Researcher: The target is an archaeal DUF2110 family protein: MENVYYFEEKERKDVIKILESEQDDFFKRMGFTVRESDLLGSVRKGYFLYLKANSEELDRAEKKLEGLALKKLMGEEKKIISAAFAREEENAACGMGMIFG

The starting nanobody, numbered sequentially rather than by an antibody scheme, is: AVQLQASGGGFVQPGGSLRLSCAASGFTDDDYIMGWFRQAPGKEREFVSYILASFGIPYYEDSVKGRFTISRDNSKNTVYLQMNSLRAEDTATYYCAADREPEDARLPEEYGYWGQGTQVTVSS

This is the structural model for those sequences.
């Protein structure tokens, strides 16, 4: 399952601090991807945060992110941006497809 | 109140071009999706293209991909549909629509705001 969030440059330090916390390795173990929004075709500057995990892990991740100024993408926005991340993952897997999924 | 004004239709020969405009008013921010739909006489309204207004990311129906380009002018709250290499099958009334959170932006029933149609006629 997937969740996608958008955040602005001014939030970047706080977001990264949580994702790469030395005291809590939850996101390091779960895995996450952050991309500049313009690399995914957006004219709105900032970043997308992509999480792919089971529903229980995604719910825990969302609770850990509650204090940050993130926009959770829903509906068609989520589908479009998630598809961009999935294509990027697929392209990497295409060169390494039989190694992992 | 949200209002949409579509314009730019006309009569062209096959292979010609037209640029449709949809001016939006009443939105307080850019968190919406804007779409173009078309309806030929006797047929159901069909999806053409949409754009994420805040992110500027487009999506196209397969038969128009490569011929039509949707874009947005943030300063005027206006979305454009540039239609190139027009074919007789593109003849229809074109409608713009908008909504904040459609679950499937290809479906007309997901949109709450609609502009008046503008006619595009492509004939030999």
């Amino acid at each position: 399952m997937e969740n996608v969030y958008y955040f602005e440059e001014k939030e970047r330090k706080d977001v990264i601090k949580i994702l790469e916390s030395e005291q809590d390795d939850f996101f390091k173990r779960m895995g996450f991807t952050v991309r500049e929004s313009d690399l995914l075709g957006s004219v709105r500057k900032g970043y997308f945060l992509y999480l792919k995990a089971n529903s229980e892990e995604l719910d825990r991740a969302e609770k850990k992110l509650e204090g940050l100024a993130l926009k959770k993408l829903m509906g068609e926005e989520k589908k479009i941006i998630s598809a961009a991340f999935a294509r990027e993952e697929e392209n990497a897997a295409c060169g390494m497809g039989m190694i992992f999924g | 109140a949200v209002q949409l004004q579509a314009s730019g239709g006309g009569f062209v020969q096959p292979g010609g071009s037209l640029r449709l405009s949809c001016a939006a008013s009443g939105f307080t921010d850019d968190d919406y999706i804007m779409g173009w739909f078309r309806q030929a006489p006797g047929k159901e309204r069909e999806f053409v293209s949409y754009i994420l207004a805040s992110f500027g990311i487009p999506y196209y129906e397969d038969s128009v991909k490569g011929r039509f380009t949707i874009s947005r002018d943030n300063s005027k709250n206006t979305v454009y549909l540039q239609m190139n290499s027009l074919r007789a099958e593109d003849t229809a009334t074109y409608y713009c629509a908008a909504d904040r959170e459609p679950e499937d932006a290809r479906l007309p029933e997901e949109y709450g705001y609609w502009g008046q149609g503008t006619q595009v006629t492509v004939s030999s």

Modeller: Every structure and outcome here comes from computation, not from measurement.

Researcher: What does the binder swap A105→H, in CDR3, do?

Modeller: It is predicted to be severely damaging. The alanine rests against target E76 and hydrogen-bonds to it through the backbone. With histidine the binder cannot be placed reliably, perhaps because the ring lacks room in this arrangement. The starting design remains the incumbent.

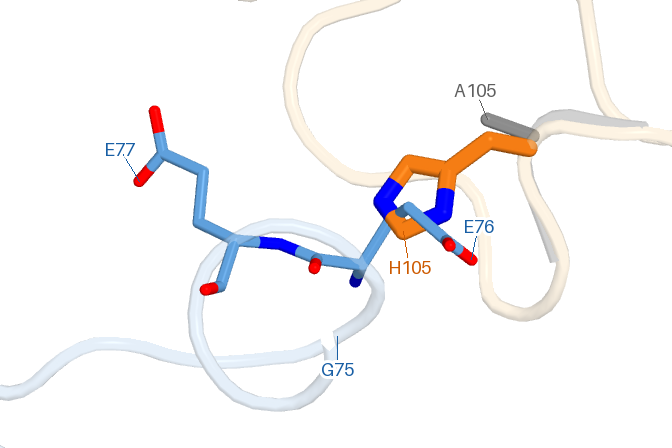
A105→H overlaid on the earlier pose, with the old side chain gray, the new one orange and target G75, E76 and E77 blue. Here and below, any dashes link polar atoms that lie close in one sampled model; the description keeps to bonds found in a majority of the models.

Researcher: And G56→E, in CDR2?

Modeller: It ranks far lower and is dropped. The glycine only grazes target G41 and V43, and the variant has no dependable placement. The loop may need glycine's small size or backbone freedom.

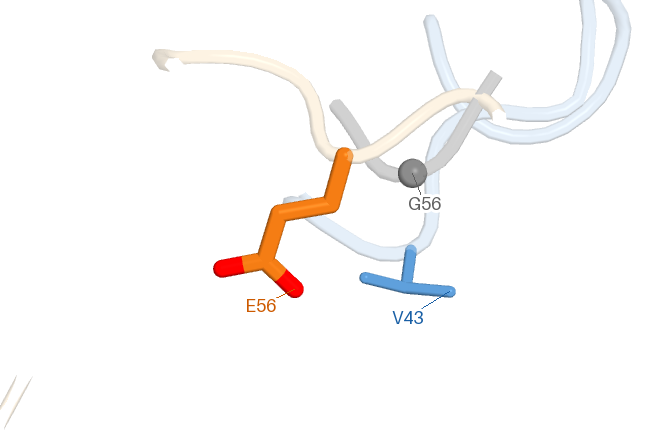
G56→E beside target V43.

Researcher: What about P102→L, in CDR3?

Modeller: That is predicted to be advantageous, and it becomes the incumbent. Both residues make the same backbone-to-backbone hydrogen bond with target E76, while binder L52 loses contact with target I80. The contacts don't explain the gain, though removing proline may relax the loop.

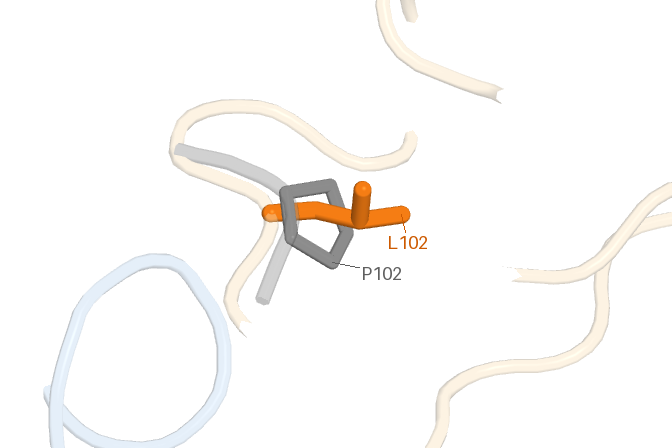
P102→L, with no target residue near enough to draw.

Researcher: The next round pairs Y50→W, in CDR2, with A105→H.

Modeller: The pair is predicted to boost binding, and both swaps are kept. Tyrosine touches target E76 and I80 and hydrogen-bonds to E76, whereas tryptophan lies against I80 alone. H105 hydrogen-bonds to E76 and also reaches I80, a nonpolar surface suited to rings.

The pose shifts. Binder D31 trades its salt bridge with target K71 for contact with E76 and a hydrogen bond to its backbone. Binder D30 approaches the like-charged target E77, binder Y59 leaves I80, and L102 loses its backbone-to-backbone bond. Since histidine alone fares badly in the starting design, its effect seems to depend on context, and neither swap gets sole credit.

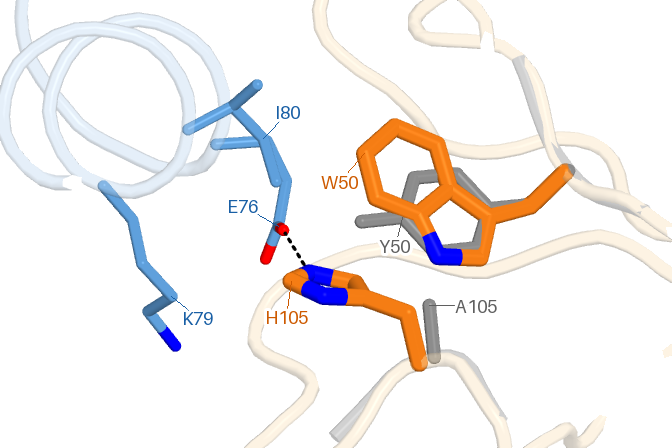
Y50→W and A105→H near target E76, K79 and I80, with the old binder overlaid on the new pose.

Researcher: How does L102→E fare?

Modeller: It ranks far lower, so leucine stays. In the shifted pose, L102's backbone hydrogen-bonds to target E76 and K79. Glutamate leaves the binding mode uncertain, possibly through repulsion from E76.

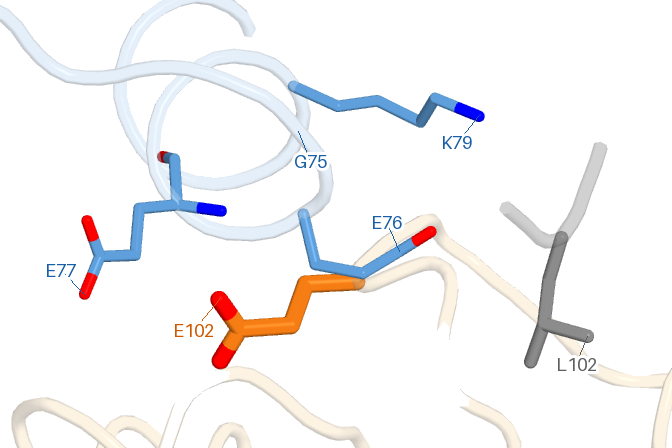
L102→E overlaid on the earlier pose, with target G75, E76, E77 and K79.

Researcher: And L102→Y?

Modeller: It is predicted to diminish binding sharply and is discarded. Tyrosine keeps the backbone bond to target E76 and leans against that residue, but loses the bond to K79. Its bulk may displace the loop, so charge is probably not this position's only constraint.

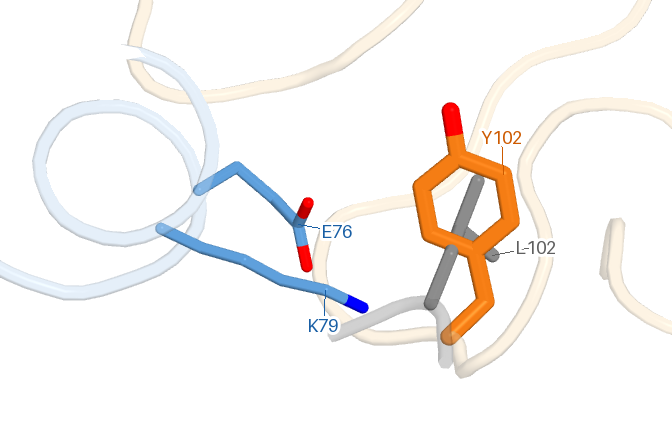
L102→Y beside target E76 and K79.

Researcher: What happens with D31→I and I33→V, in CDR1?

Modeller: Together they are predicted to be highly damaging, and the incumbent stands. D31 hydrogen-bonds to the backbone of target E76 and E77, while I33 sits against E76 and I80. The variant has no trustworthy pose. An isoleucine side chain cannot make those bonds and valine has less reach, so either could be responsible.

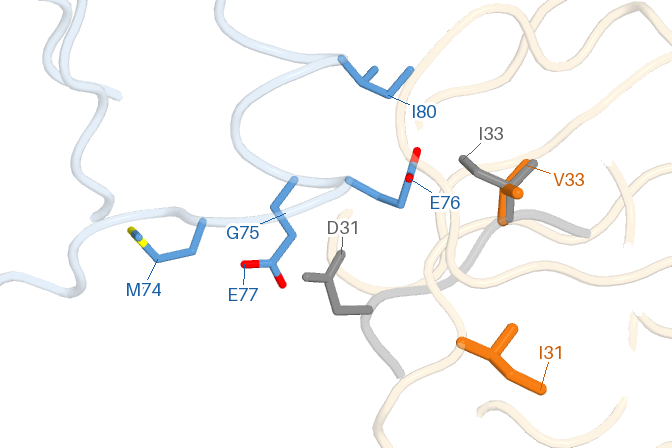
D31→I and I33→V overlaid on the earlier pose, with target M74, G75, E76, E77 and I80.

Researcher: What about L52→V, in CDR2?

Modeller: It ranks far lower and is not kept. Leucine spans target E76, E77 and I80, but valine reaches only the latter two. Binder D31 and S54 also lose their packing against E76 and E77 respectively, suggesting that the shorter side chain loosens its neighbours' fit.

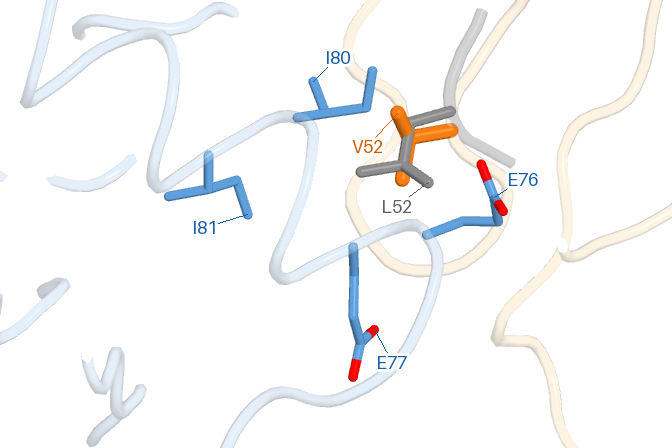
L52→V with target E76, E77, I80 and I81.

Researcher: And I57→V, in the same loop?

Modeller: This is predicted to diminish binding greatly, so isoleucine stays. It nestles against target G41, S42 and I81, bridging a loop and a helix. Valine is just one carbon smaller, yet no convincing complex emerges, which suggests a close fit.

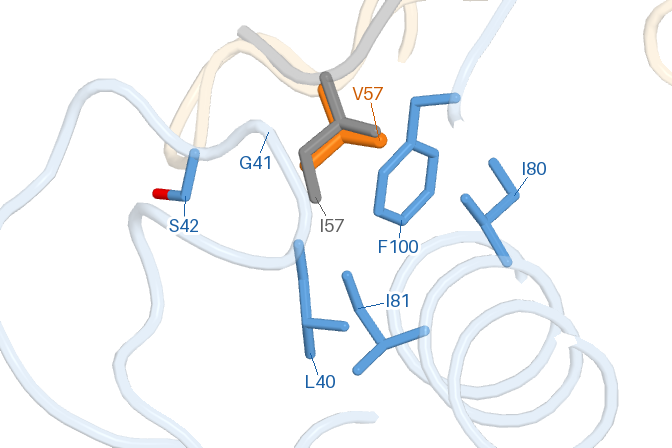
I57→V with target L40, G41, S42, I80, I81 and F100.

Researcher: How about I33→L with F55→W, a CDR2 swap?

Modeller: The combination ranks far lower, and neither is kept. F55 sits among target Y6, S42, R44, F48, L73, E77 and I81, a partly aromatic, hydrophobic pocket. Tryptophan keeps the backbone bonds to target S42 and V43 and adds a hydrogen bond to E77, but loses L73. L33 holds target I80 and loses E76.

Elsewhere, binder I57 and P58 gain contact with target L40 and G41, while binder D30, D31 and S54 draw back from E77. The larger ring may seat the binder differently, but its effect cannot be separated from L33's.

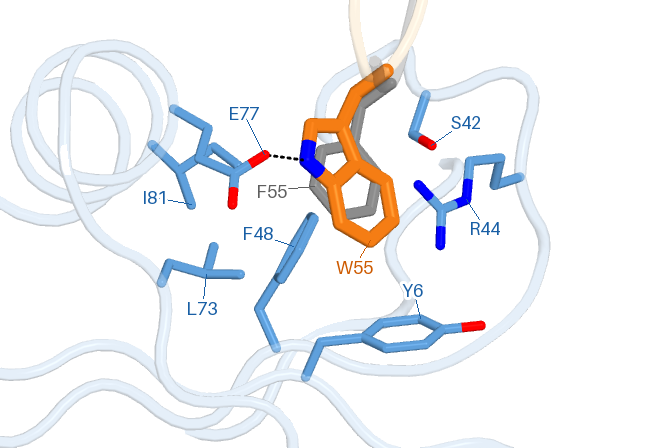
F55→W among target Y6, S42, R44, F48, L73, E77 and I81.

Researcher: And F55→L with H105→N?

Modeller: That is predicted to be strongly damaging, leaving the incumbent in place. L55 loses target Y6, S42 and L73, though its backbone bond with V43 survives. N105 hydrogen-bonds to target K79 instead of engaging E76 and I80. Binder L102 also loses its bond to E76, and D31 its packing against E77. Both smaller side chains cover less of the target, so either may contribute.

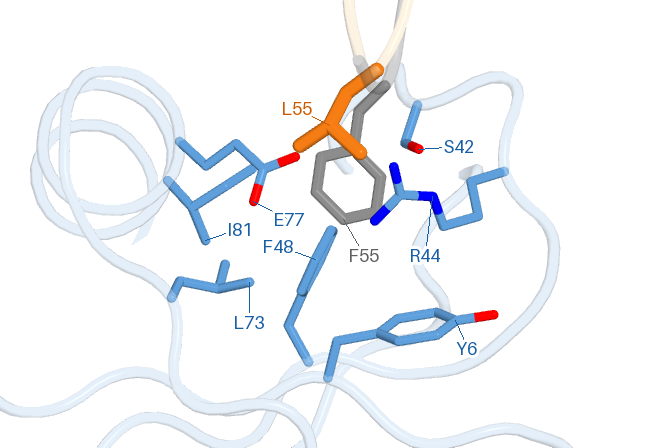
F55→L among target Y6, S42, R44, F48, L73, E77 and I81.

Researcher: What does Y32→K, in CDR1, do alongside L52→Q?

Modeller: The pair ranks far lower and is dropped. Y32 only brushes target E76, whereas L52 lies along E76, E77 and I80. The variant's placement is unresolved. Polar glutamine may suit I80 poorly, or losing tyrosine may unsettle CDR1.

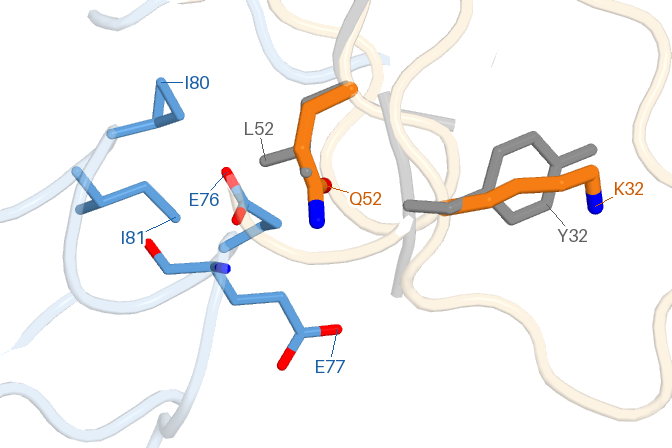
Y32→K and L52→Q overlaid on the earlier pose, with target E76, E77, I80 and I81.

Researcher: What about I57→N?

Modeller: It is predicted to be very damaging and is set aside. No reliable arrangement replaces isoleucine's contacts with target G41, S42 and I81. Taken with valine, this suggests the site needs both nonpolar character and sufficient reach.

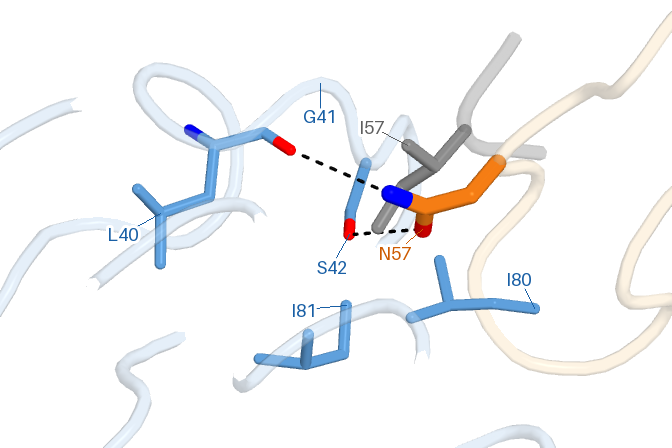
I57→N with target L40, G41, S42, I80 and I81.

Researcher: The next round combines D31→T and L52→F.

Modeller: It ranks far lower, so the incumbent holds. Both original residues touch target E76 and E77, and the variant has no clear binding mode. Threonine may miss aspartate's hydrogen bonds, or phenylalanine may crowd the helix.

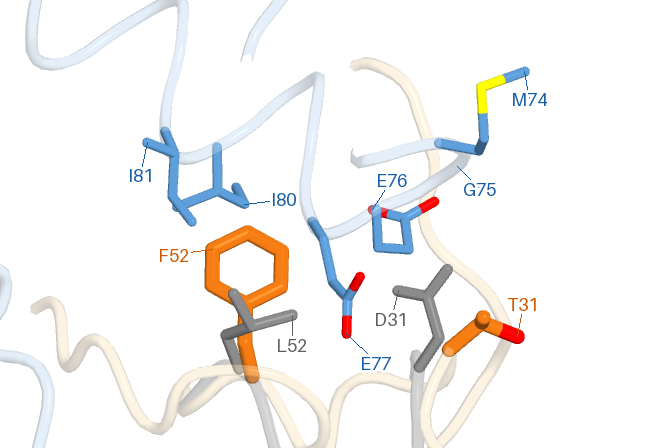
D31→T and L52→F overlaid on the earlier pose, with target M74, G75, E76, E77, I80 and I81.

Researcher: And Y32→D with L102→Q?

Modeller: These are predicted to diminish binding steeply, and both are discarded. The variant cannot be positioned with confidence, so the fate of L102's backbone bonds is unknown. Aspartate might repel target E76, which Y32 skims, but glutamine could equally be responsible.

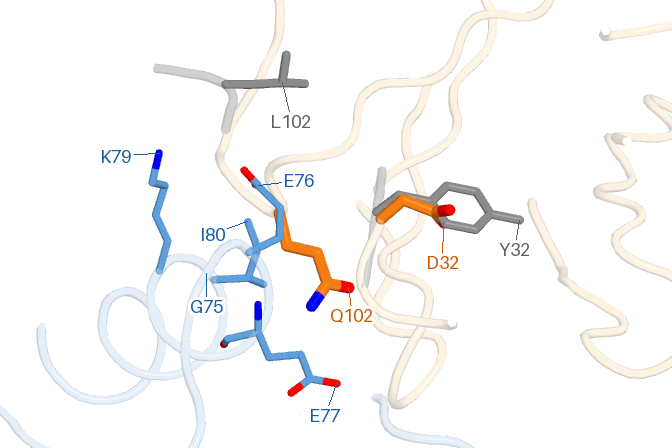
Y32→D and L102→Q overlaid on the earlier pose, with target G75, E76, E77, K79 and I80.

Researcher: What does D31→M do on its own?

Modeller: It ranks far lower, so aspartate stays. Methionine yields no credible pose. Aspartate's bonds to the backbone of target E76 and E77 resemble the capping of a helix's start, which may outweigh its repulsion from E77's side chain.

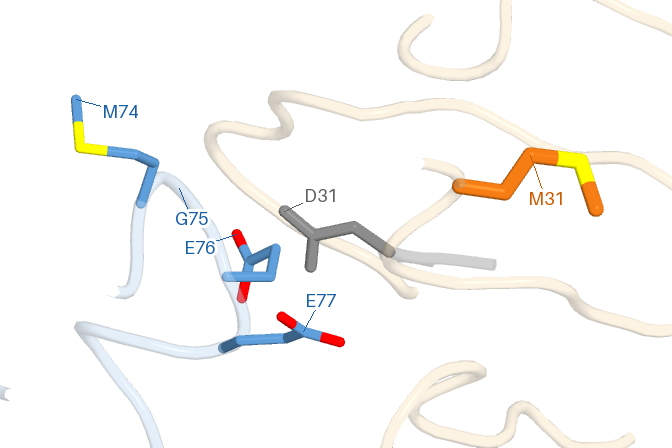
D31→M overlaid on the earlier pose, with target M74, G75, E76 and E77.

Researcher: How about P58→G in CDR2 with E101→N in CDR3?

Modeller: The pair is predicted to be advantageous and becomes the incumbent. Proline grazes target G41, while glycine makes no lasting contact. N101 keeps the backbone hydrogen bond to target E76. Less negative charge near E76 or a more flexible CDR2 could help, but the contacts don't settle which.

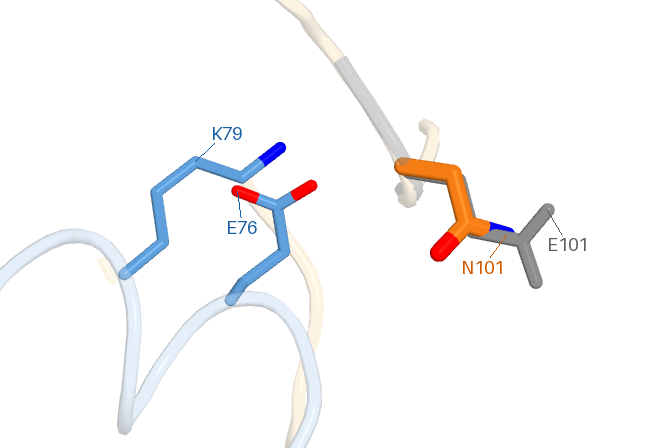
E101→N beside target E76 and K79.

Researcher: Which design is best overall?

Modeller: The one carrying Y50→W, P58→G, E101→N, P102→L and A105→H ranks far higher than the start and has a confidently predicted interface: AVQLQASGGGFVQPGGSLRLSCAASGFTDDDYIMGWFRQAPGKEREFVSWILASFGIGYYEDSVKGRFTISRDNSKNTVYLQMNSLRAEDTATYYCAADRNLEDHRLPEEYGYWGQGTQVTVSS

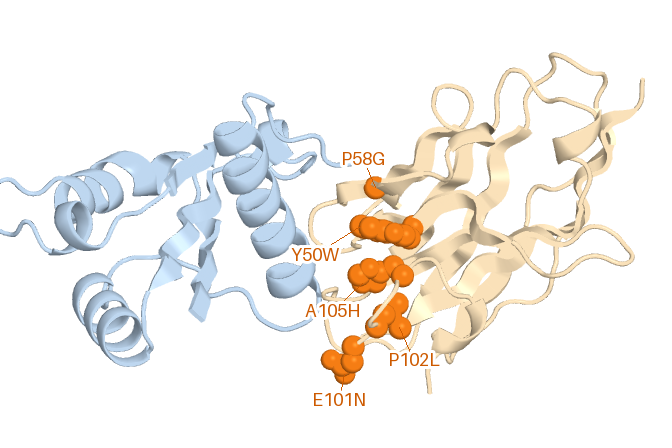
The final complex, with the target pale blue, the binder pale orange and side chains that differ from the start as orange spheres.

Researcher: So what does this target want from a binder?

Modeller: The predictions favor a close fit along target helix residues E76, E77, I80 and I81, and against the loop from G41 to R44. In the binder's CDR2, that means phenylalanine at 55 for the pocket by target Y6, F48 and L73, leucine at 52, isoleucine at 57 and glycine at 56. In CDR1 they favor aspartate at 31 to bond with the helix backbone, with I33 alongside. Binder W50 and H105 are favored as a pair, covering I80 while histidine bonds to E76, and N101 and L102 supply backbone bonds.

They disfavor shortening 52 or 57, making 57 polar, putting methionine at 31, glutamate at 56 or 102, or tyrosine at 102. Resizing F55 also looks unfavorable, though that evidence comes only from paired swaps.